Redesigning a nanobody against a Mycobacteriales phosphodiesterase

A methionine in a loop of this Mycobacteriales phosphodiesterase is touched by three residues of the starting nanobody at once. The rest of the site runs along a neighboring strand and over several more loops. All structures and binding outcomes here are computed rather than measured.

The target: MSDKTTGQARPLIGYVTHEIAPQITPAPIGRAWMSEMRQGWPHRCLPMLIANQSGWEVRNRNAFTATWMGGDDRTNLMIAPDTRESGQFLPSSHFGYGILTWHLPMLFRTPPGYNLLVRGPANHPKDAISPLEGIVETDWSSSSFSMNWKFTREFMPVRFEVDEPICMIVPQRRAELEEFAPELRPIESDEELHRKHEFFLGSRGALGREQEAADGATGERVPWQGDYTRGRHSDGESGADDHQTRRRLRPFAAPQPEHRD

The starting nanobody: QVQLQESGGGLVQAGGSLRLSCTTSGLTSGFSFLSWFRQAPGEEREFVGAINYKDGKTDYADSVKGRFTISRDNAKNTFYLQMNSLKTEDTAVYYCAAQKQDYGENPYTKVYWGQGTQVTVSS

Structure prediction before any mutation:
């Protein structure tokens, strides 16, 4: 019965357990820090752009600053909300050990045989705190959804803004990783791959020399190798037919519960 | 239930000192921090400092470090904000707050607030 959904959209269902719920949306392609870097260089890295878009993000509801005062006791995590009305959905020190926990009013369901990876937002560096990850068997589990971040520095205030992403969810097929048979081999064992890689290395060297020769003449730098972005080998041969230059995740469909701040 | 009441606000000249008090009642188990916040007109509420309820460790906003000190008197259920070397920028309504962790089925942090006391620093 469930095999008849092959080739059709697989359901990913979020059950909202409270009248007020955080926003959950497809992860955007860009990051503020990527746009703030000189020349916008990170926006040219297709692997990062695909990673950025490879899940749905849950966003922080209420702005606050949190500080870990060291030690393992749950009482060692101070949370300072911006306003008196920021009472609901504030994270807590549920576990101690400098772990900040959001208890989200959501429960997820995936299709049979799919897990849900709960991780930090992709390419979202943050000082003094790091997201923790978990994999939940959401095809059967009825457990509450939570997201954890672990402080890495004492006495360093960490700010979370309204709408800042706090986690990313990614469906994954259960036991798929165990199907792989990893092996290490010298590159010379595959003559064609070795030749293409040598071509790639030579191509990169030539671009560097062209860039040095062309600087100042056009006022614009010759870009990095764009072959991967175009889905090609450096020798011009096509890569995969299903090459991705972006992800097009579907948003969660309405209705959502009425929201009141 | 939980009640917090600030007192000790008023007018003070720049460079002067003032001590605020927060009298508490109904603080049961689960409280982690006693804190001071302030809010100037038209601005967001700003963290000033906190004292850990269990071990007495303190932390302060950078803007007040070295000038403000938090202490408490458990016998009187009162904690204090000693403000020294006051500046006109310190003018605000000051609020005390208490942070509690709820460890039930859906644990969350809850913050209880006092009513506020006005501090005005004149040049």
């Amino acid at each position: 019965m469930s095999d008849k959904t092959t080739g059709q959209a697989r359901p990913l269902i979020g059950y909202v357990t409270h009248e007020i719920a955080p926003q959950i949306t497809p992860a955007p392609i860009g990051r503020a820090w990527m746009s703030e870097m000189r020349q916008g260089w990170p926006h040219r890295c297709l692997p990062m752009l695909i990673a950025n878009q490879s899940g749905w993000e849950v966003r922080n509801r209420n702005a606050f600053t949190a500080t870990w005062m060291g030690g393992d006791d749950r009482t060692n995590l101070m949370i300072a909300p911006d306003t008196r009305e920021s009472g609901q959905f504030l994270p807590s020190s549920h576990f101690g050990y400098g772990i900040l926990t959001w208890h989200l009013p959501m429960l997820f369901r995936t299709p049979p045989g799919y897990n849900l990876l709960v991780r930090g937002p992709a390419n979202h560096p943050k000082d003094a705190i790091s997201p923790l990850e978990g994999i939940v068997e959401t095809d059967w589990s009825s457990s509450s959804f939570s997201m954890n971040w672990k402080f890495t520095r004492e006495f360093m205030p960490v700010r979370f803004e309204v709408d800042e992403p706090i986690c990313m969810i990614v469906p994954q097929r259960r036991a798929e990783l165990e199907e792989f048979a990893p092996e290490l081999r010298p590159i010379e064992s595959d003559e064609e791959l070795h030749r293409k890689h040598e071509f790639f290395l030579g191509s990169r060297g030539a671009l560097g020399r062209e860039q040095e020769a062309a600087d100042g003449a056009t006022g614009e730098r010759v870009p990095w190798q764009g072959d991967y972005t175009r889905g090609r080998h450096s020798d011009g041969e096509s890569g995969a037919d299903d090459h991705q230059t972006r992800r097009r995740l579907r948003p969660f469909a309405a209705p959502q519960p009425e929201h009141r701040d | 239930q939980v009640q917090l009441q600030e007192s000790g606000g008023g007018l003070v000249q720049a460079g002067g000192s003032l001590r605020l008090s927060c009298t508490t009642s109904g603080l049961t188990s689960g409280f982690s921090f006693l804190s001071w916040f302030r809010q100037a007109p038209g601005e967001e509420r700003e963290f000033v400092g906190a004292i850990n309820y269990k071990d007495g460790k303190t932390d302060y906003a950078d803007s007040v470090k070295g000038r403000f000190t938090i202490s408490r008197d458990n016998a009187k259920n009162t904690f204090y904000l000693q403000m020294n070397s006051l500046k006109t920028e310190d003018t605000a309504v000051y609020y005390c707050a208490a942070q509690k962790q709820d460890y039930g089925e859906n644990p969350y942090t809850k913050v209880y607030w006092g009513q506020g006391t006005q501090v005005t620093v004149s040049s």

Numbering is sequential along each chain, with no antibody scheme. Each trial alters the best design so far, the incumbent, and is compared with it.

1. Would changing the binder's Phe33 to Leu and Pro107 to Asp help or hurt? It is predicted to hurt badly. In the starting design, Phe33 in CDR1 rests against the target's Met69, Asn76, Leu77 and Met78, while Pro107 in CDR3 lies on target His94 and His103 and hydrogen-bonds to the latter through its backbone. The variant has no reliable pose. Less hydrophobic bulk or a looser, charged loop could be responsible, and both changes are dropped.

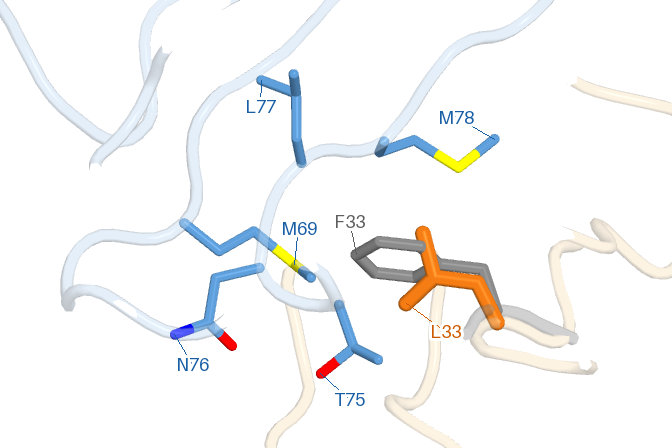
Phe33 to Leu near target Met69, Asn76, Leu77 and Met78, with the old side chain gray, the new one orange and target residues blue. The close-ups each come from a single predicted structure, whose polar contacts are dashed; the text counts only contacts that most of the models share.

2. How does changing the binder's Lys57 to Arg and Tyr108 to Thr affect affinity? It probably raises it. In CDR2, Arg57 keeps lysine's hydrogen bond to the target's Met69 backbone, adds packing on that residue and bonds to target Asn76, though binder Asp59 loses touch with Met69. In CDR3, Tyr108 only grazed target Leu90 and Ser92, whereas Thr108 hydrogen-bonds to the Leu90 backbone. Either change could explain the gain, and both enter the incumbent.

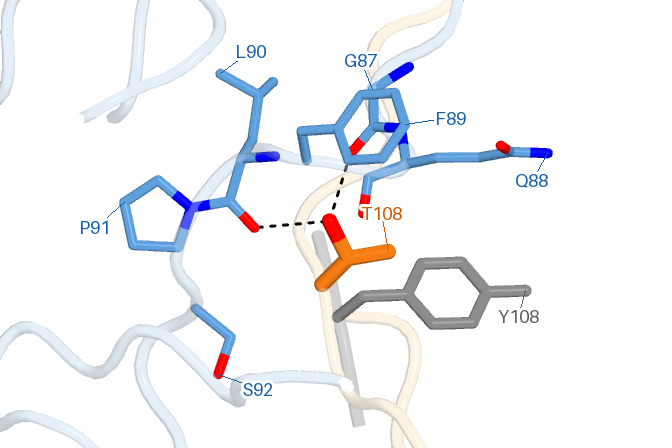
Tyr108 to Thr beside the target loop from Gly87 to Ser92.

3. Could you tell which way the binder's Thr109 to Leu moves the interaction? It likely weakens it severely. Thr109, in CDR3, sits against the target's Ile79 and hydrogen-bonds to the backbone of Pro91. With leucine, no trustworthy pose emerges. Threonine branches right next to the backbone and leucine one carbon farther out, so shape may be the problem. Thr109 stays.

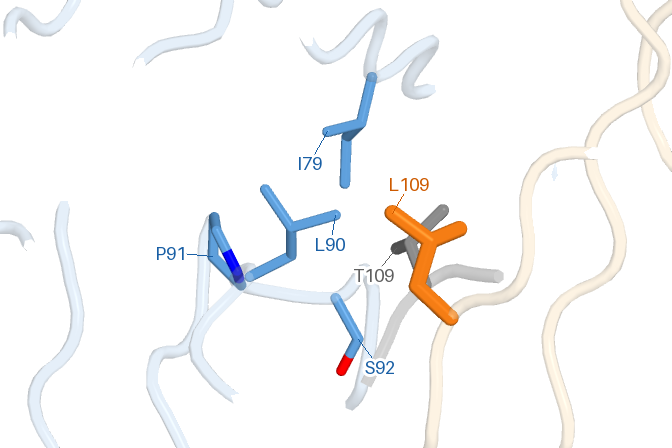
Thr109 to Leu near target Ile79, Leu90, Pro91 and Ser92.

4. Does the binder's Asn106 to Tyr do anything to binding? Yes, it is predicted to strengthen it. This CDR3 asparagine hardly reached the target's His18. Tyrosine lies against target His18, Leu104 and Pro105 and hydrogen-bonds to Thr17. A broad ring with a polar tip seems well suited to this mixed patch, and Tyr106 joins the incumbent.

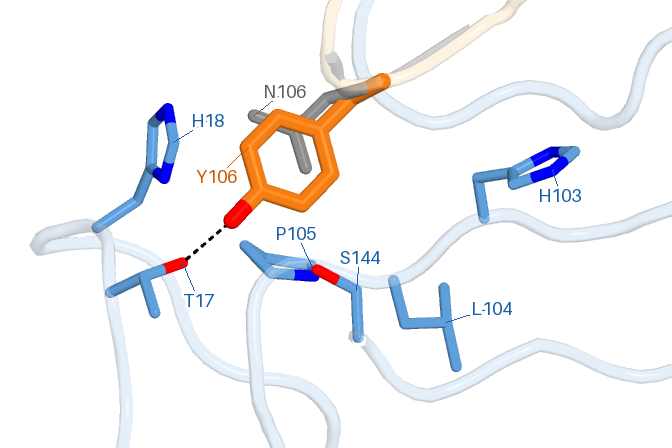
Asn106 to Tyr among target Thr17, His18, Leu104 and Pro105.

5. Up, down or flat: where does the binder's Phe33 to Ser send binding? Sharply down, by prediction. The ring covered the target's Met69, Asn76, Leu77 and Met78, but serine only brushes Met78. Binder Gln99 also stops packing against target Ile79. New hydrogen bonds from binder Asn52 to target Thr75 and binder Gln115 to target Arg84 apparently cannot replace the lost hydrophobic cover, so Phe33 is kept.

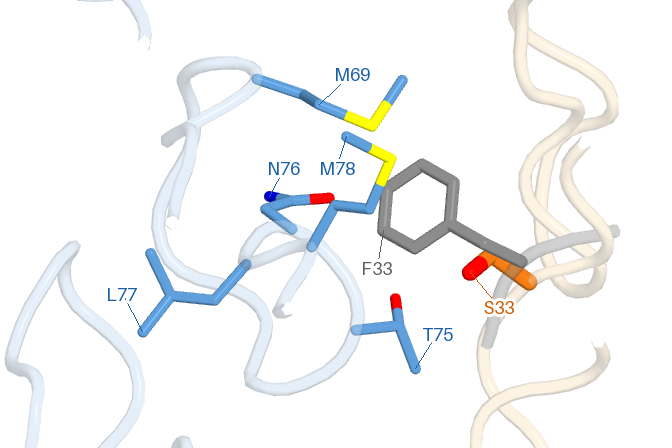
Phe33 to Ser near target Met69, Asn76, Leu77 and Met78.

6. What happens to predicted affinity when the binder's Tyr103 becomes Trp? It holds about steady. Both rings at this CDR3 position lean on the target's Arg74, a common pairing of aromatic and cation. A backbone hydrogen bond between binder Thr109 and target Pro91 disappears, with no evident net cost. The incumbent keeps Tyr103.

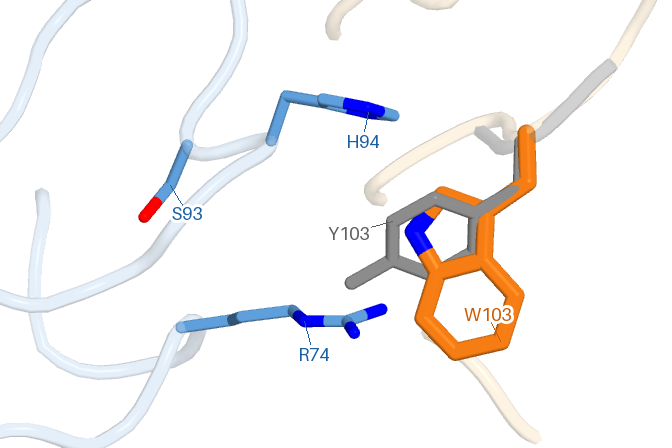
Tyr103 to Trp near target Arg74, Ser93 and His94.

7. Would the binder's Thr108 to Ile help or hurt its grip? It should hurt a great deal. Isoleucine has no hydroxyl, loses the hydrogen bond to the target's Leu90 backbone and merely skims Gln88, Leu90 and Ser92. Binder Thr109 loses its backbone bond to target Pro91 too, while binder Asp59 and Gln99 come away from target Phe155 and Met78, respectively. Thr108 may help seat the whole loop, and it remains.

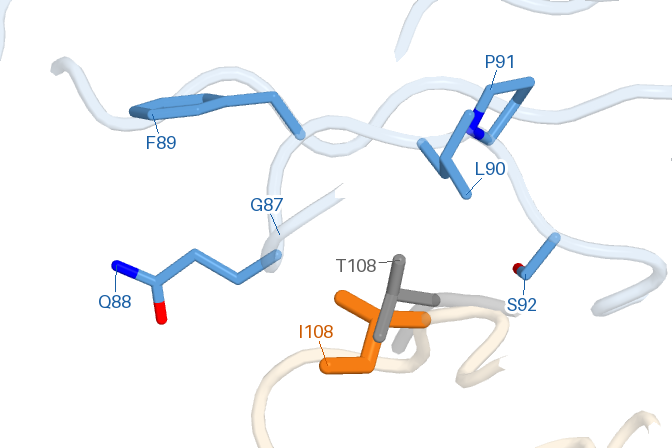
Thr108 to Ile beside target Gln88, Leu90, Pro91 and Ser92.

8. How does changing the binder's Phe33 to Met and Tyr53 to Trp affect affinity? It probably raises it. Met33 still touches the target's Met69 and Met78 but gives up Asn76 and Leu77. Position 53, in CDR2, has no consistent target contact with either ring. Binder Asn52 gains a hydrogen bond to target Thr75, while binder Arg57 loses its bond to target Asn76 and binder Gln99 loses packing on target Met78 and Ile79. These contacts do not readily explain the gain or say which change supplies it. Both are carried forward.

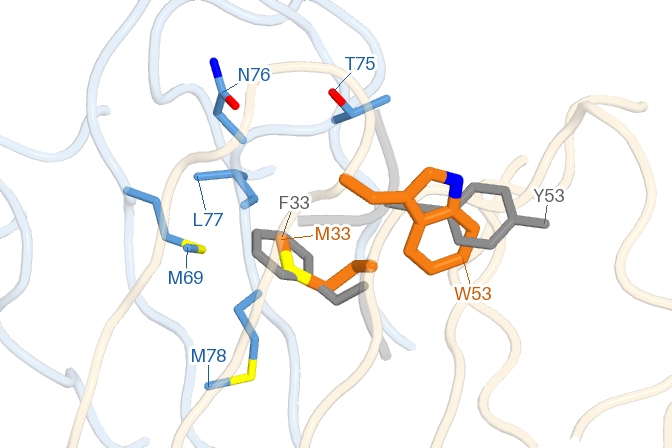
Phe33 to Met and Tyr53 to Trp, with target Met69, Thr75, Asn76, Leu77 and Met78.

9. Can you say what the binder's Arg57 to Lys and Thr108 to Tyr do to the interaction? They likely weaken it. Lysine retains the bond to the target's Met69 backbone but not arginine's packing on Met69 and Gly70. Tyr108 trades the Leu90 backbone bond for contact with target His103. Binder Tyr103 picks up target Ser93 and His94, but binder Tyr106 loses target Thr17 and Leu104. This reversal agrees with trial 2, again without separating the two changes, and the incumbent stands.

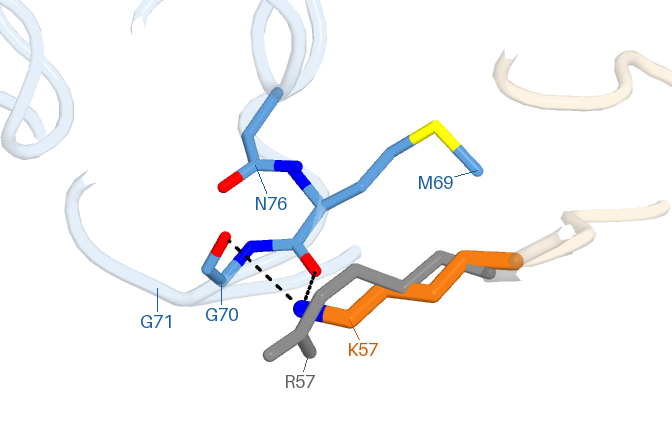
Arg57 to Lys near target Met69, Gly70, Gly71 and Asn76.

10. Do the binder's Ser35 to Thr and Thr108 to Val do anything to binding? Yes, they are expected to weaken it. Position 35, in CDR1, scarcely meets the target's Met78 either way. Valine is nearly threonine's shape but has a methyl in place of the hydroxyl, and the bond to the target's Leu90 backbone vanishes. That loss is the likelier cause, given trial 7, though Thr35 may contribute. Neither is kept.

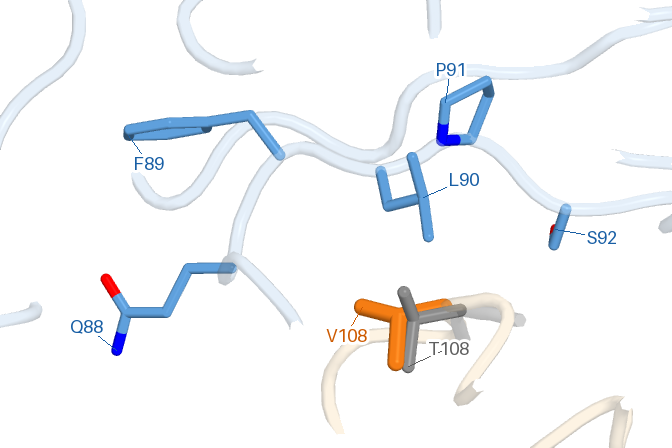
Thr108 to Val beside target Leu90, Pro91 and Ser92.

11. Up, down or flat for the binder's Ser35 to Gln and Thr109 to Ile? Roughly flat, as modelled. Gln35 reaches properly onto the target's Met78 and bonds to the Ile79 backbone, and binder Ala50 also meets Met78. Ile109 stays on target Ile79, adds Ser92 and bonds backbone to backbone with Pro91. Isoleucine shares threonine's early branch, which may be why it fares better than leucine did, although Gln35 could be masking a cost. The incumbent is unchanged.

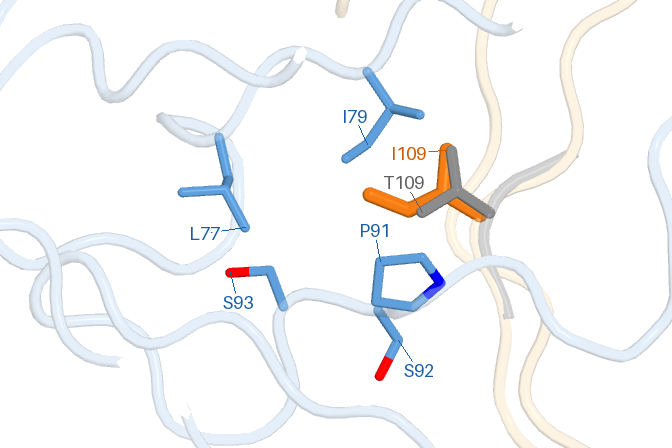
Thr109 to Ile near target Ile79, Pro91 and Ser92.

12. What becomes of predicted affinity with the binder's Asn52 to Trp? It falls steeply. This CDR2 asparagine hydrogen-bonds to the target's Asn76 and twice to Thr75. Tryptophan keeps the bonds to Asn76 and the Thr75 backbone and settles on target Met69, but binder Met33 and Arg57 both lose Met69. The large ring seems to crowd out its neighbors, and new contacts from framework Phe37 and Phe47 to the target's methionines do not compensate. Asn52 stays.

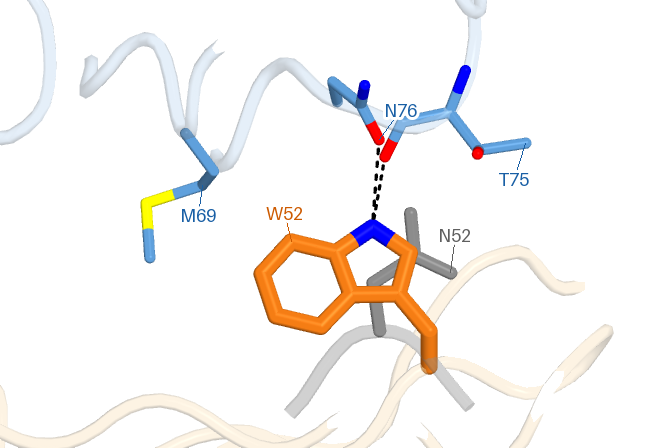
Asn52 to Trp near target Met69, Thr75 and Asn76.

13. Would the binder's Ser32 to Leu help or hurt? It is predicted to hurt. Ser32, in CDR1, fits against the target's Thr75, yet the larger leucine makes only glancing contact. A small polar residue presumably suits this spot better, and serine is retained.

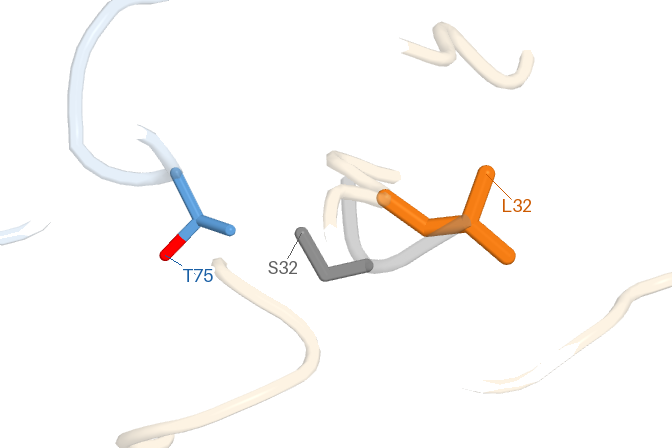
Ser32 to Leu next to target Thr75.

14. How does changing the binder's Met33 to Ile and Pro107 to Val affect affinity? It probably lowers it. Ile33 holds the target's Met78 but, being shorter, perhaps cannot span to Met69. Val107 preserves proline's contact with target His103 and adds a backbone hydrogen bond to it. Binder Tyr106 gains a bond to the target's Thr17 backbone but leaves Leu104. Either change could be at fault, and both are discarded.

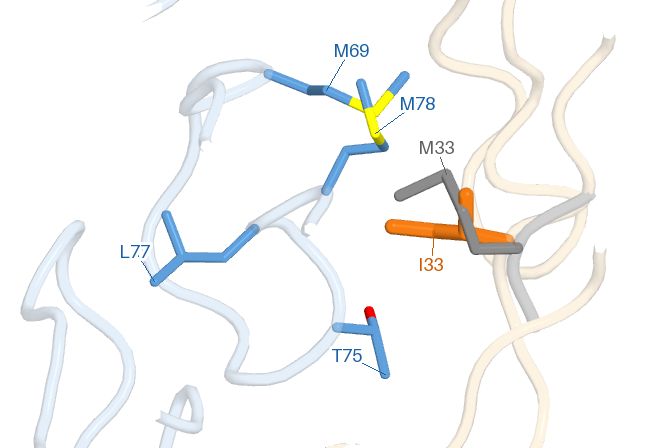
Met33 to Ile near target Met69 and Met78.

15. Could you tell how the binder's Lys54 to Tyr and Arg57 to Tyr alter the interaction? They likely weaken it greatly. In CDR2, Lys54 forms a salt bridge with the target's Asp73, while Tyr54 rests on target Thr75 instead. Tyr57 abandons target Met69 and Gly70 for Phe155, and binder Gln101 loses packing on target Ser93. Giving up both a charge pair and a backbone bond plausibly explains the drop, so neither tyrosine is adopted.

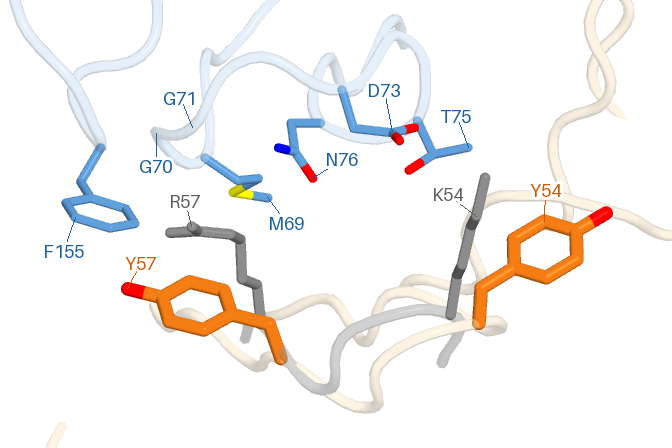
Arg57 to Tyr and Lys54 to Tyr near target Met69, Gly70, Asp73, Thr75 and Phe155.

The best design comes from trial 8 and differs from the start by Met33, Trp53, Arg57, Tyr106 and Thr108. It is predicted to bind far better than the starting nanobody, with moderate confidence in the modelled interface.

Its sequence: QVQLQESGGGLVQAGGSLRLSCTTSGLTSGFSMLSWFRQAPGEEREFVGAINWKDGRTDYADSVKGRFTISRDNAKNTFYLQMNSLKTEDTAVYYCAAQKQDYGEYPTTKVYWGQGTQVTVSS

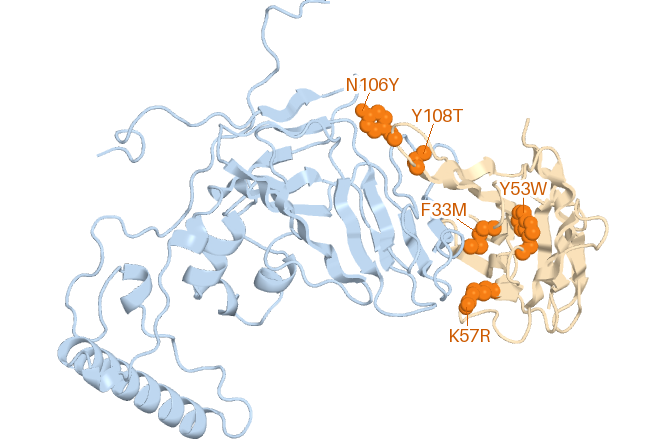
The final complex, with the target pale blue, the binder pale orange and side chains that differ from the start as orange spheres.

So what does this target want? The predictions favor a hydrophobic side chain at binder position 33 that reaches both target Met69 and Met78, as Met and Phe do. Around it they favor a small Ser32 against target Thr75, a compact Asn52 bonding to target Thr75 and Asn76, and the positive pair Lys54 and Arg57, facing target Asp73 and Met69.

In the binder's CDR3, they favor Tyr106 on the target's His18, Leu104 and Pro105, and the hydroxyl of Thr108 toward the target's Leu90 backbone. Position 109 appears to need an early branch against target Ile79, while position 103 accepts Tyr or Trp. Gln99 and Gln101 bond to the target's backbone and Pro107 rests on target His103, though none was varied alone.

The predictions argue against Ser at binder position 33, bulk at 32 or 52, purely hydrophobic side chains at 108, Leu at 109, and replacing both CDR2 positive charges with tyrosines.